The target is a ribosomal protein S18 acetylase RimI-like enzyme from Granulicella, possibly a single domain of it: MPFDEISLRRATVDDAPALSIVGAGTTLETFAGLVDGQSLLQHCEKNHSVAAYNNYLTTPDTQAWLAVMQPGNAPIGYILVTPPDLPLDDITPDDIELKRIYLFARFQGTGTGRLLMNKAVEIARESRKKRLLLGVNAENEQALSFYYRNGFTKAGVRKFQVGDTLCDDFILAHPL

The starting design is an 80-residue minibinder: MTLREVLEENPDVLEEARRTGDIELLRRRLTALMGREVIIVPPDSDDDDDDDDAPITVMYFDPDTGEDKGLWIRKKDLRN

Here is the predicted structure of the unmutated complex.
Amino acid sequence: MPFDEISLRRATVDDAPALSIVGAGTTLETFAGLVDGQSLLQHCEKNHSVAAYNNYLTTPDTQAWLAVMQPGNAPIGYILVTPPDLPLDDITPDDIELKRIYLFARFQGTGTGRLLMNKAVEIARESRKKRLLLGVNAENEQALSFYYRNGFTKAGVRKFQVGDTLCDDFILAHPL
Amino acid sequence: MTLREVLEENPDVLEEARRTGDIELLRRRLTALMGREVIIVPPDSDDDDDDDDAPITVMYFDPDTGEDKGLWIRKKDLRN
């Protein structure tokens, strides 16, 4: 009986084009209809370019991992883990940020989102960090529910710029 | 040997899981056959309300590639 095969693998600079595509694609899928479309296009052009992902992939203390499926390792989701860039008063060097975690909707409900989250936690623990942080749109109830199930709690708030749109976000924290 | 190959060569493993519903036994059997730890990750059911079509995810770490590899096994393939 054929089985659908998946893998999670650490991205290298050769994967910047794949990250650009899956990053922009998952962003559009998540936010179209919620954020102004021109703001989304500006955001993707700036933040999901091949150059932007090349910069992440060559930055110390930064990792990206892809979820891919057969045939041909088609990218279906990813994580990006970075040093924190969040407006909390109590940020320390023991903090790390899950900057992005995305999975195309077709593959949600398969456990793959949990696999990506588990990888992020593993990276944080292997880096000897004490707290994993993320920002999330305060109106994204599905994402909030997912993070709360995965051990996150609210630690603060922020304003987050998406193109010309300013979004209200929660900052969530996971103790390690 | 890949997890697909193990399942194809040992059809009794899925049949036993289908018959018993014992997911932990499935994990233990696959761990023994693979010779390395196998993880079974359930669907993210908070948003799925235990959808019968939602798969379980069976994963292992491949040290030769540095990848976590695995399969989605649909729940209907595990039922009598």

All structures and binding changes here come from a computational model that assesses predicted interfaces, and none is measured.

The site spans the target's N-terminal stretch from Met1 to Arg9, its loop from Phe107 to Gly111, and the helix that follows, with Phe146 and Arg149 nearby. The binder's third strand pairs with the N-terminal stretch, making backbone hydrogen bonds from Asp68, Gly70 and Trp72 to target Leu8, Ile6 and Asp4, respectively. Binder Leu7, Leu14, Leu71 and Ile73 gather around target Phe3.

Each candidate is made from, and compared with, the template, meaning the best design so far. Substitutions always refer to the binder.

## Candidate 1: L71I

The model estimates that L71I leaves binding about the same. In the third strand, isoleucine rests against target Phe3 and Glu5 just as leucine does. The two are hydrophobic and equal in size, and the different branching seems tolerated. The template keeps Leu71.

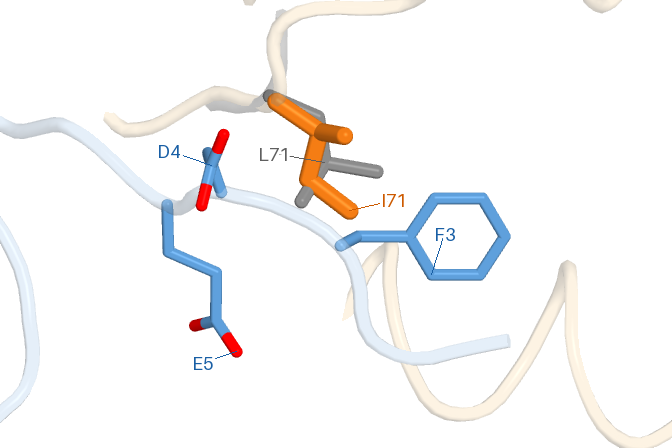
L71I beside target Phe3, Asp4 and Glu5, with the old side chain gray, the new one orange and target residues blue. These views use one predicted model apiece and draw its polar contacts as dashes; the discussion ignores those that don't recur across predictions.

## Candidate 2: L14N and D46F

Together, L14N and D46F appear to impair predicted binding severely. In the template, helical Leu14 touches target Phe3, and Asp46 lies against target Arg149. The pair removes both a nonpolar partner for the ring and a negative charge near the arginine. Either could matter, but the model cannot place this candidate reliably, and neither substitution is tested alone. Both are dropped.

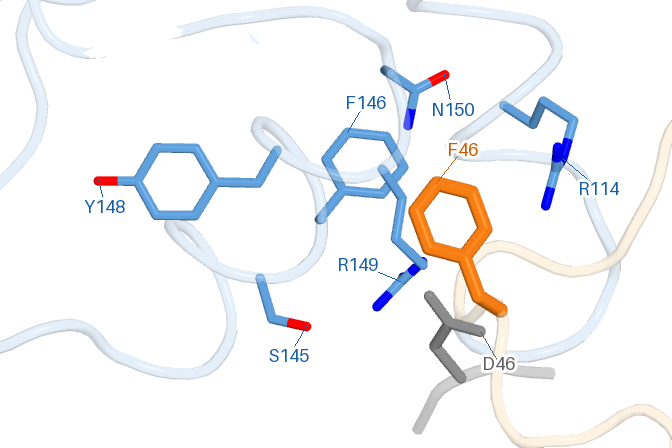
D46F, laid onto the template's pose, near target Arg114, Phe146 and Arg149.

## Candidate 3: L7M

Following L7M, predicted binding is reduced. Methionine still reaches target Phe3 from the first helix, so the contacts do not explain the loss. Perhaps branched leucine fits the ring better than a flexible, unbranched chain does. Leu7 stays.

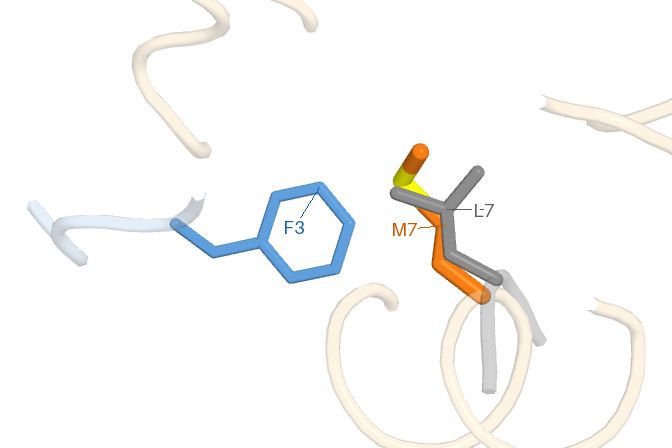
L7M next to target Phe3.

## Candidate 4: I73V

The model estimates that I73V diminishes binding. Valine keeps this third-strand position in touch with target Phe3, while binder Met59 loses contact with target Ile6. With one carbon fewer, valine may fill the space beside the ring less well. The template retains Ile73.

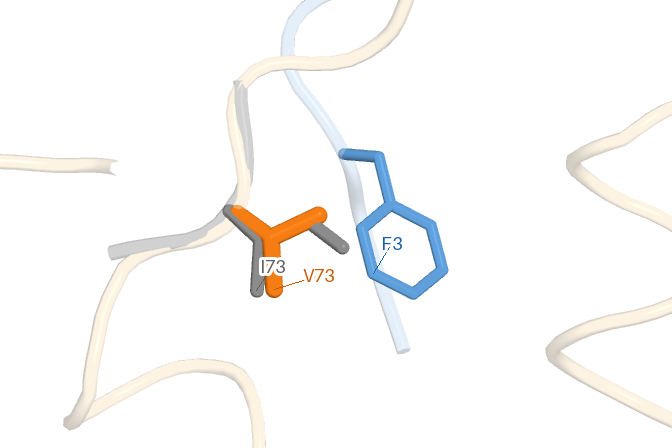
I73V next to target Phe3.

## Candidate 5: L71I and W72F

Combining L71I with W72F appears to weaken predicted binding, and the resulting pose is uncertain. In the template, Trp72 nestles among target Asp4, Ile6, Met69, Ile76, Phe107 and Thr110, and hydrogen bonds to Thr112. Phenylalanine is smaller and lacks the ring NH that can donate such a bond. Since L71I alone is neutral, W72F is the likelier cause. Neither is kept.

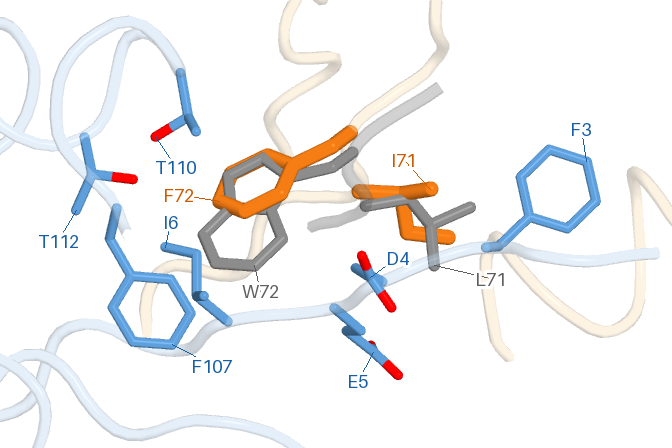
W72F and L71I among target Phe3, Asp4, Glu5, Ile6, Phe107, Thr110 and Thr112.

## Candidate 6: P55K

Following P55K, predicted binding is enhanced. This second-strand position still touches target Thr110 and now forms a backbone hydrogen bond with target Gly109. Proline has no backbone NH to donate and lysine does, which plausibly accounts for the gain, even though binder Ile73 slips off target Phe3. P55K enters the template.

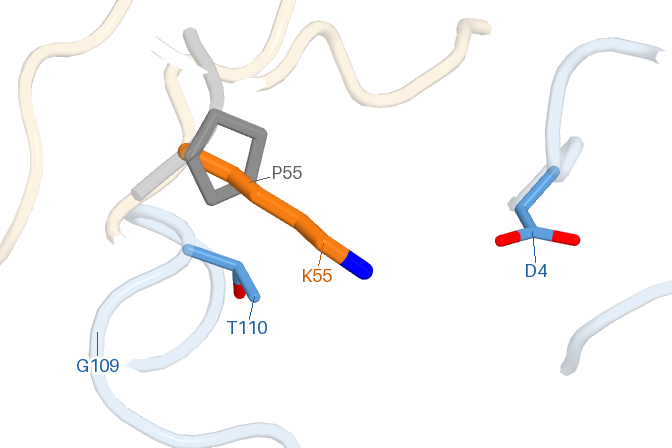
P55K near target Asp4, Gly109 and Thr110.

## Candidate 7: L14Y and L71D

The model estimates that L14Y with L71D greatly diminishes binding, and it finds no dependable pose. Both original leucines touch target Phe3. Tyrosine may crowd that cluster, while aspartate brings a negative charge close to the ring and to acidic target Glu5. Their effects cannot be separated, and both leucines stay.

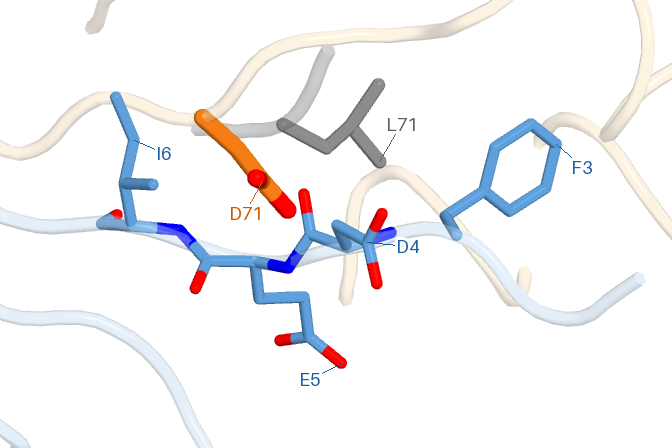
L71D, laid onto the template's pose, beside target Phe3, Asp4, Glu5 and Ile6.

## Candidate 8: L71K

L71K appears to impair predicted binding severely. Lysine stays against target Glu5 and forms a salt bridge with target Asp4, as binder Arg4 now also does. However, position 71 gives up target Phe3, and so do binder Leu7 and Leu14. The new charge pairs seem a poor trade for the hydrophobic cluster, and the template is unchanged.

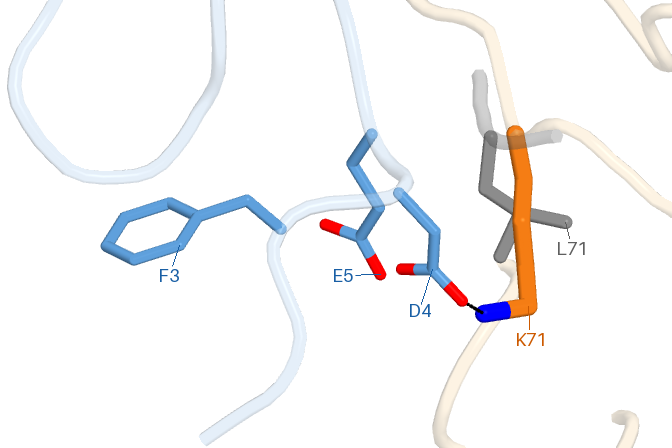
L71K beside target Phe3, Asp4 and Glu5.

## Candidate 9: E67D and R74P

Following E67D and R74P, predicted binding is enhanced. Both lie in the third strand. The shorter Asp67 remains against target Arg9 but loses the hydrogen bond to target Ser7. Arg74 has no stable target partner, whereas Pro74 meets Phe3, and binder Ile73 returns to that ring. Binder Asp44 and Met59 lose touch with target Phe146 and Ile6, respectively.

Fuller enclosure of Phe3 is a plausible explanation, though neither substitution can be credited alone. Both are carried forward.

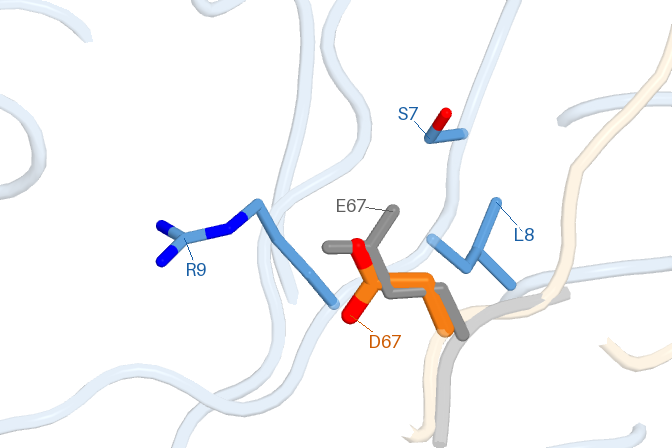
E67D beside target Ser7, Leu8 and Arg9.

## Candidate 10: D44G

The model estimates that D44G makes little difference to binding. In the current template, loop residue Asp44 touches target Gly111 and hydrogen bonds with target Arg114 and Arg149. Glycine only grazes Gly111 and Arg149, which suggests that aspartate's contacts bring little net benefit. Asp44 remains.

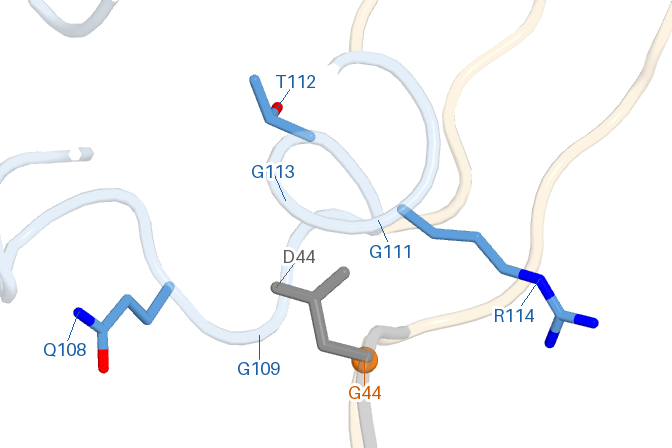
D44G near target Gln108, Gly109 and Gly111 through Arg114.

## Candidate 11: I56V

I56V appears to have no appreciable effect on predicted binding. Either residue merely brushes target Thr110 from the second strand, so trimming a carbon changes little at the interface. The template keeps Ile56.

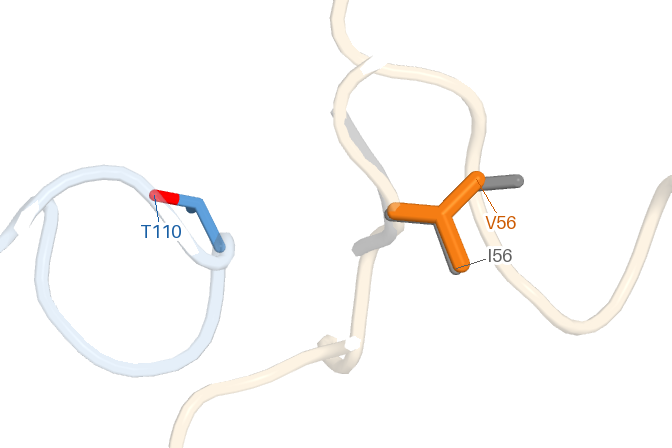
I56V near target Thr110.

## Candidate 12: V41A

Following V41A, predicted binding is enhanced. In the first strand, alanine keeps valine's contacts with target Gly111 and Leu115 but no longer reaches Arg114. Meanwhile binder Thr57 and Met59 settle against target Ile6, and Met59 also meets target Leu8. The smaller side chain may let the binder's sheet sit closer to the target. V41A joins the template.

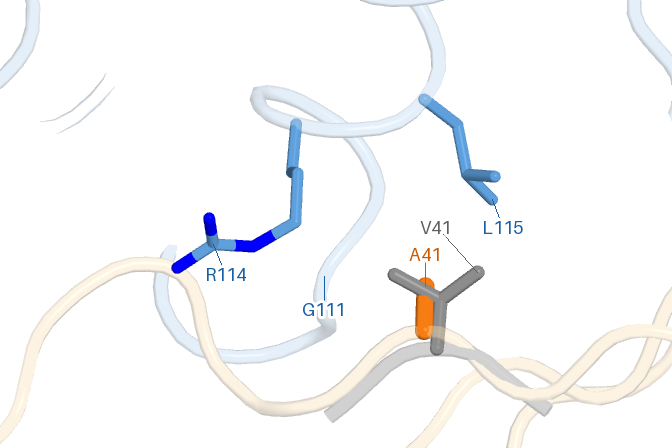
V41A against target Gly111, Arg114 and Leu115.

## Candidate 13: L71R

The model estimates that L71R sharply diminishes binding. Like lysine, arginine forms a salt bridge with target Asp4 and abandons target Phe3. Binder Leu7 also leaves the ring, and binder Arg4 loses its hydrogen bonds to the backbone of target Met1 and Phe3. Position 71 seems to need a nonpolar side chain despite its acidic neighbors, and leucine stays.

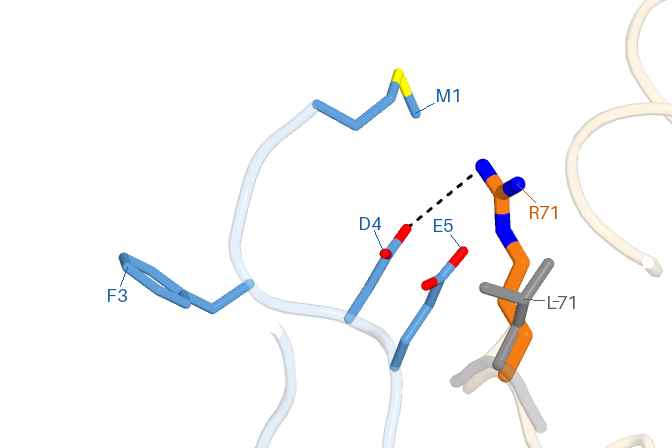
L71R beside target Met1, Phe3, Asp4 and Glu5.

## Candidate 14: L7Q

L7Q appears to impair predicted binding. Glutamine trades leucine's packing against target Phe3 for contact with target Pro2 and hydrogen bonds to Glu5 and the Phe3 backbone. Nearby contacts rearrange: binder Arg4 loses its bonds to the backbone of target Met1 and Phe3, while binder Arg18 gains one to Met1. As with methionine, the result suggests that leucine's fit against the ring is hard to replace. L7Q is discarded.

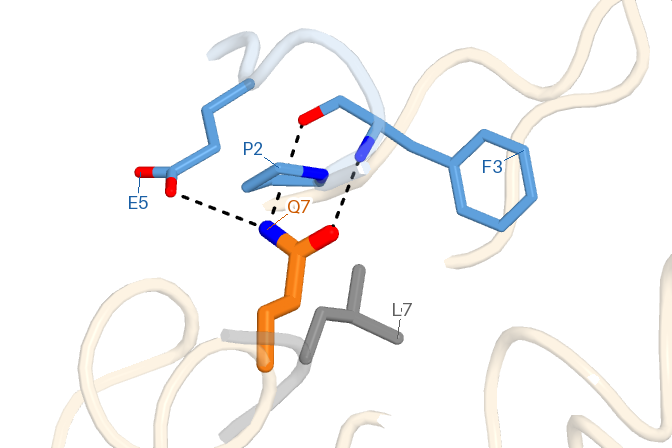
L7Q, with the template laid onto the new pose, beside target Pro2, Phe3 and Glu5.

## Candidate 15: D68Y

Following D68Y, predicted binding is essentially unaltered. The third strand keeps its backbone hydrogen bond with target Leu8. Aspartate's salt bridge to target Lys119 gives way to tyrosine lying against Lys119 and Trp65, and the added packing may roughly offset the lost charge pair. The template retains Asp68.

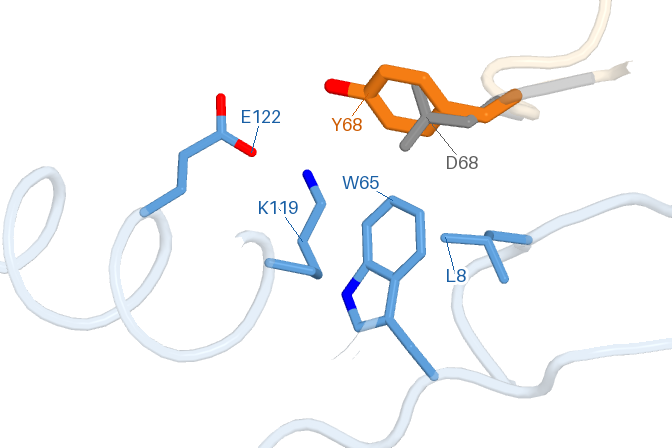
D68Y among target Leu8, Trp65, Lys119 and Glu122.

## Candidate 16: L7Q and K55H

The model estimates that L7Q with K55H greatly diminishes binding. Gln7 again swaps packing on target Phe3 for a bond to its backbone. His55 still touches target Thr110, but lacks both the backbone bond to Gly109 and the salt bridge to target Asp4 that Lys55 makes in this template. The drop exceeds that of L7Q alone, so histidine probably adds harm. Having a backbone NH at position 55 seems insufficient in itself. Neither substitution is kept.

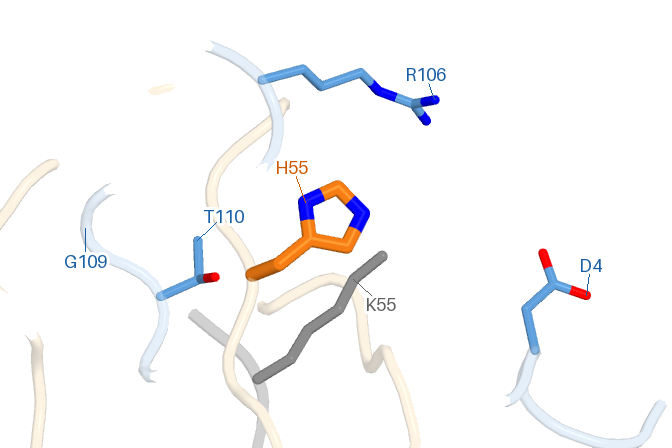
K55H near target Asp4, Arg106, Gly109 and Thr110.

## Candidate 17: R4A and K55L

Together, R4A and K55L appear to impair predicted binding. In the first helix, Arg4 forms a salt bridge with target Glu5 and hydrogen bonds to the backbone of Met1 and Phe3, while alanine hardly reaches Glu5. Leu55 keeps target Thr110 but loses the links to Asp4 and Gly109, and binder Thr57 loses its backbone pairing with Thr110. Each substitution removes a positive charge facing an acidic residue, so either could be responsible. The template is unchanged.

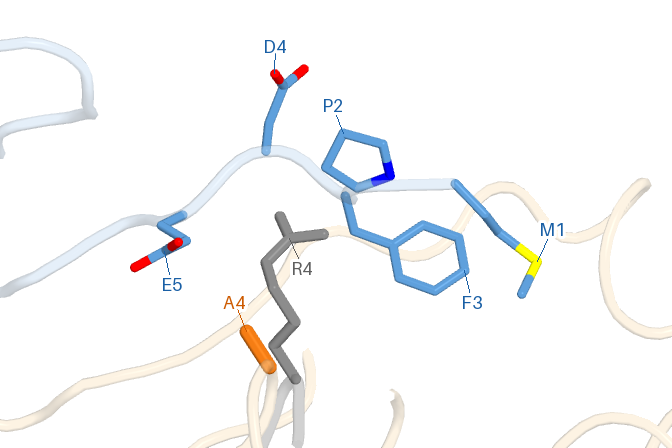
R4A beside target Met1 through Glu5.

## Candidate 18: D44E

Following D44E, predicted binding is enhanced. Glutamate hydrogen bonds to the target backbone from Gly109 through Gly113, touches Phe146 and keeps the backbone bond to Arg149. Binder Pro42 and Pro43 also gain backbone bonds to target Arg114. The extra carbon probably lets the carboxylate reach the start of the target helix, where exposed NH groups welcome a negative charge. That would also explain why the shorter aspartate does no better than glycine. D44E is adopted.

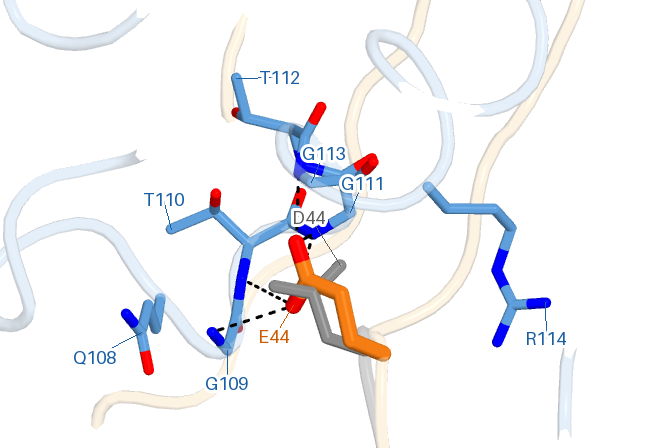
D44E beside target Gln108 through Arg114.

## What the target wants

The best design overall is candidate 18, which carries V41A, D44E, P55K, E67D and R74P. It is predicted to bind far better than the start, with a confidently modelled interface.

Its sequence is: MTLREVLEENPDVLEEARRTGDIELLRRRLTALMGREVIIAPPESDDDDDDDDAKITVMYFDPDTGDDKGLWIPKKDLRN

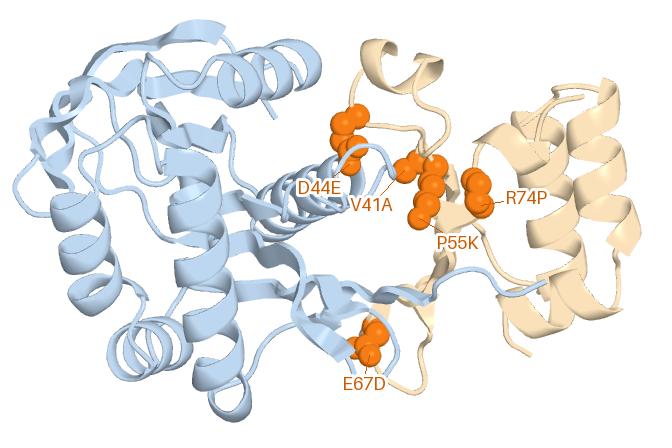
The whole final complex, with the target pale blue, the binder pale orange and side chains that differ from the start as orange spheres.

The predictions favor a binder strand paired with the target's N-terminal stretch and a snug nonpolar cluster around target Phe3. Binder Leu7, Leu14, Leu71, Ile73 and Pro74 supply that cluster, with isoleucine also acceptable at 71. Next to it, the large Trp72 appears to suit the patch formed by target Ile6, Met69, Ile76 and Phe107, while binder Arg4 pairs with target Glu5.

Along the target's loop and helix, the model prefers a small alanine at binder position 41, a glutamate at 44 long enough to reach the backbone NH groups, and lysine at 55 bonding through its backbone to target Gly109. Binder positions 56 and 68 look more permissive.

The predictions argue against charge at binder position 71, methionine or glutamine at 7, and smaller side chains at 73 and probably 72. Above all, they disfavor gaining salt bridges or hydrogen bonds at the expense of packing around target Phe3.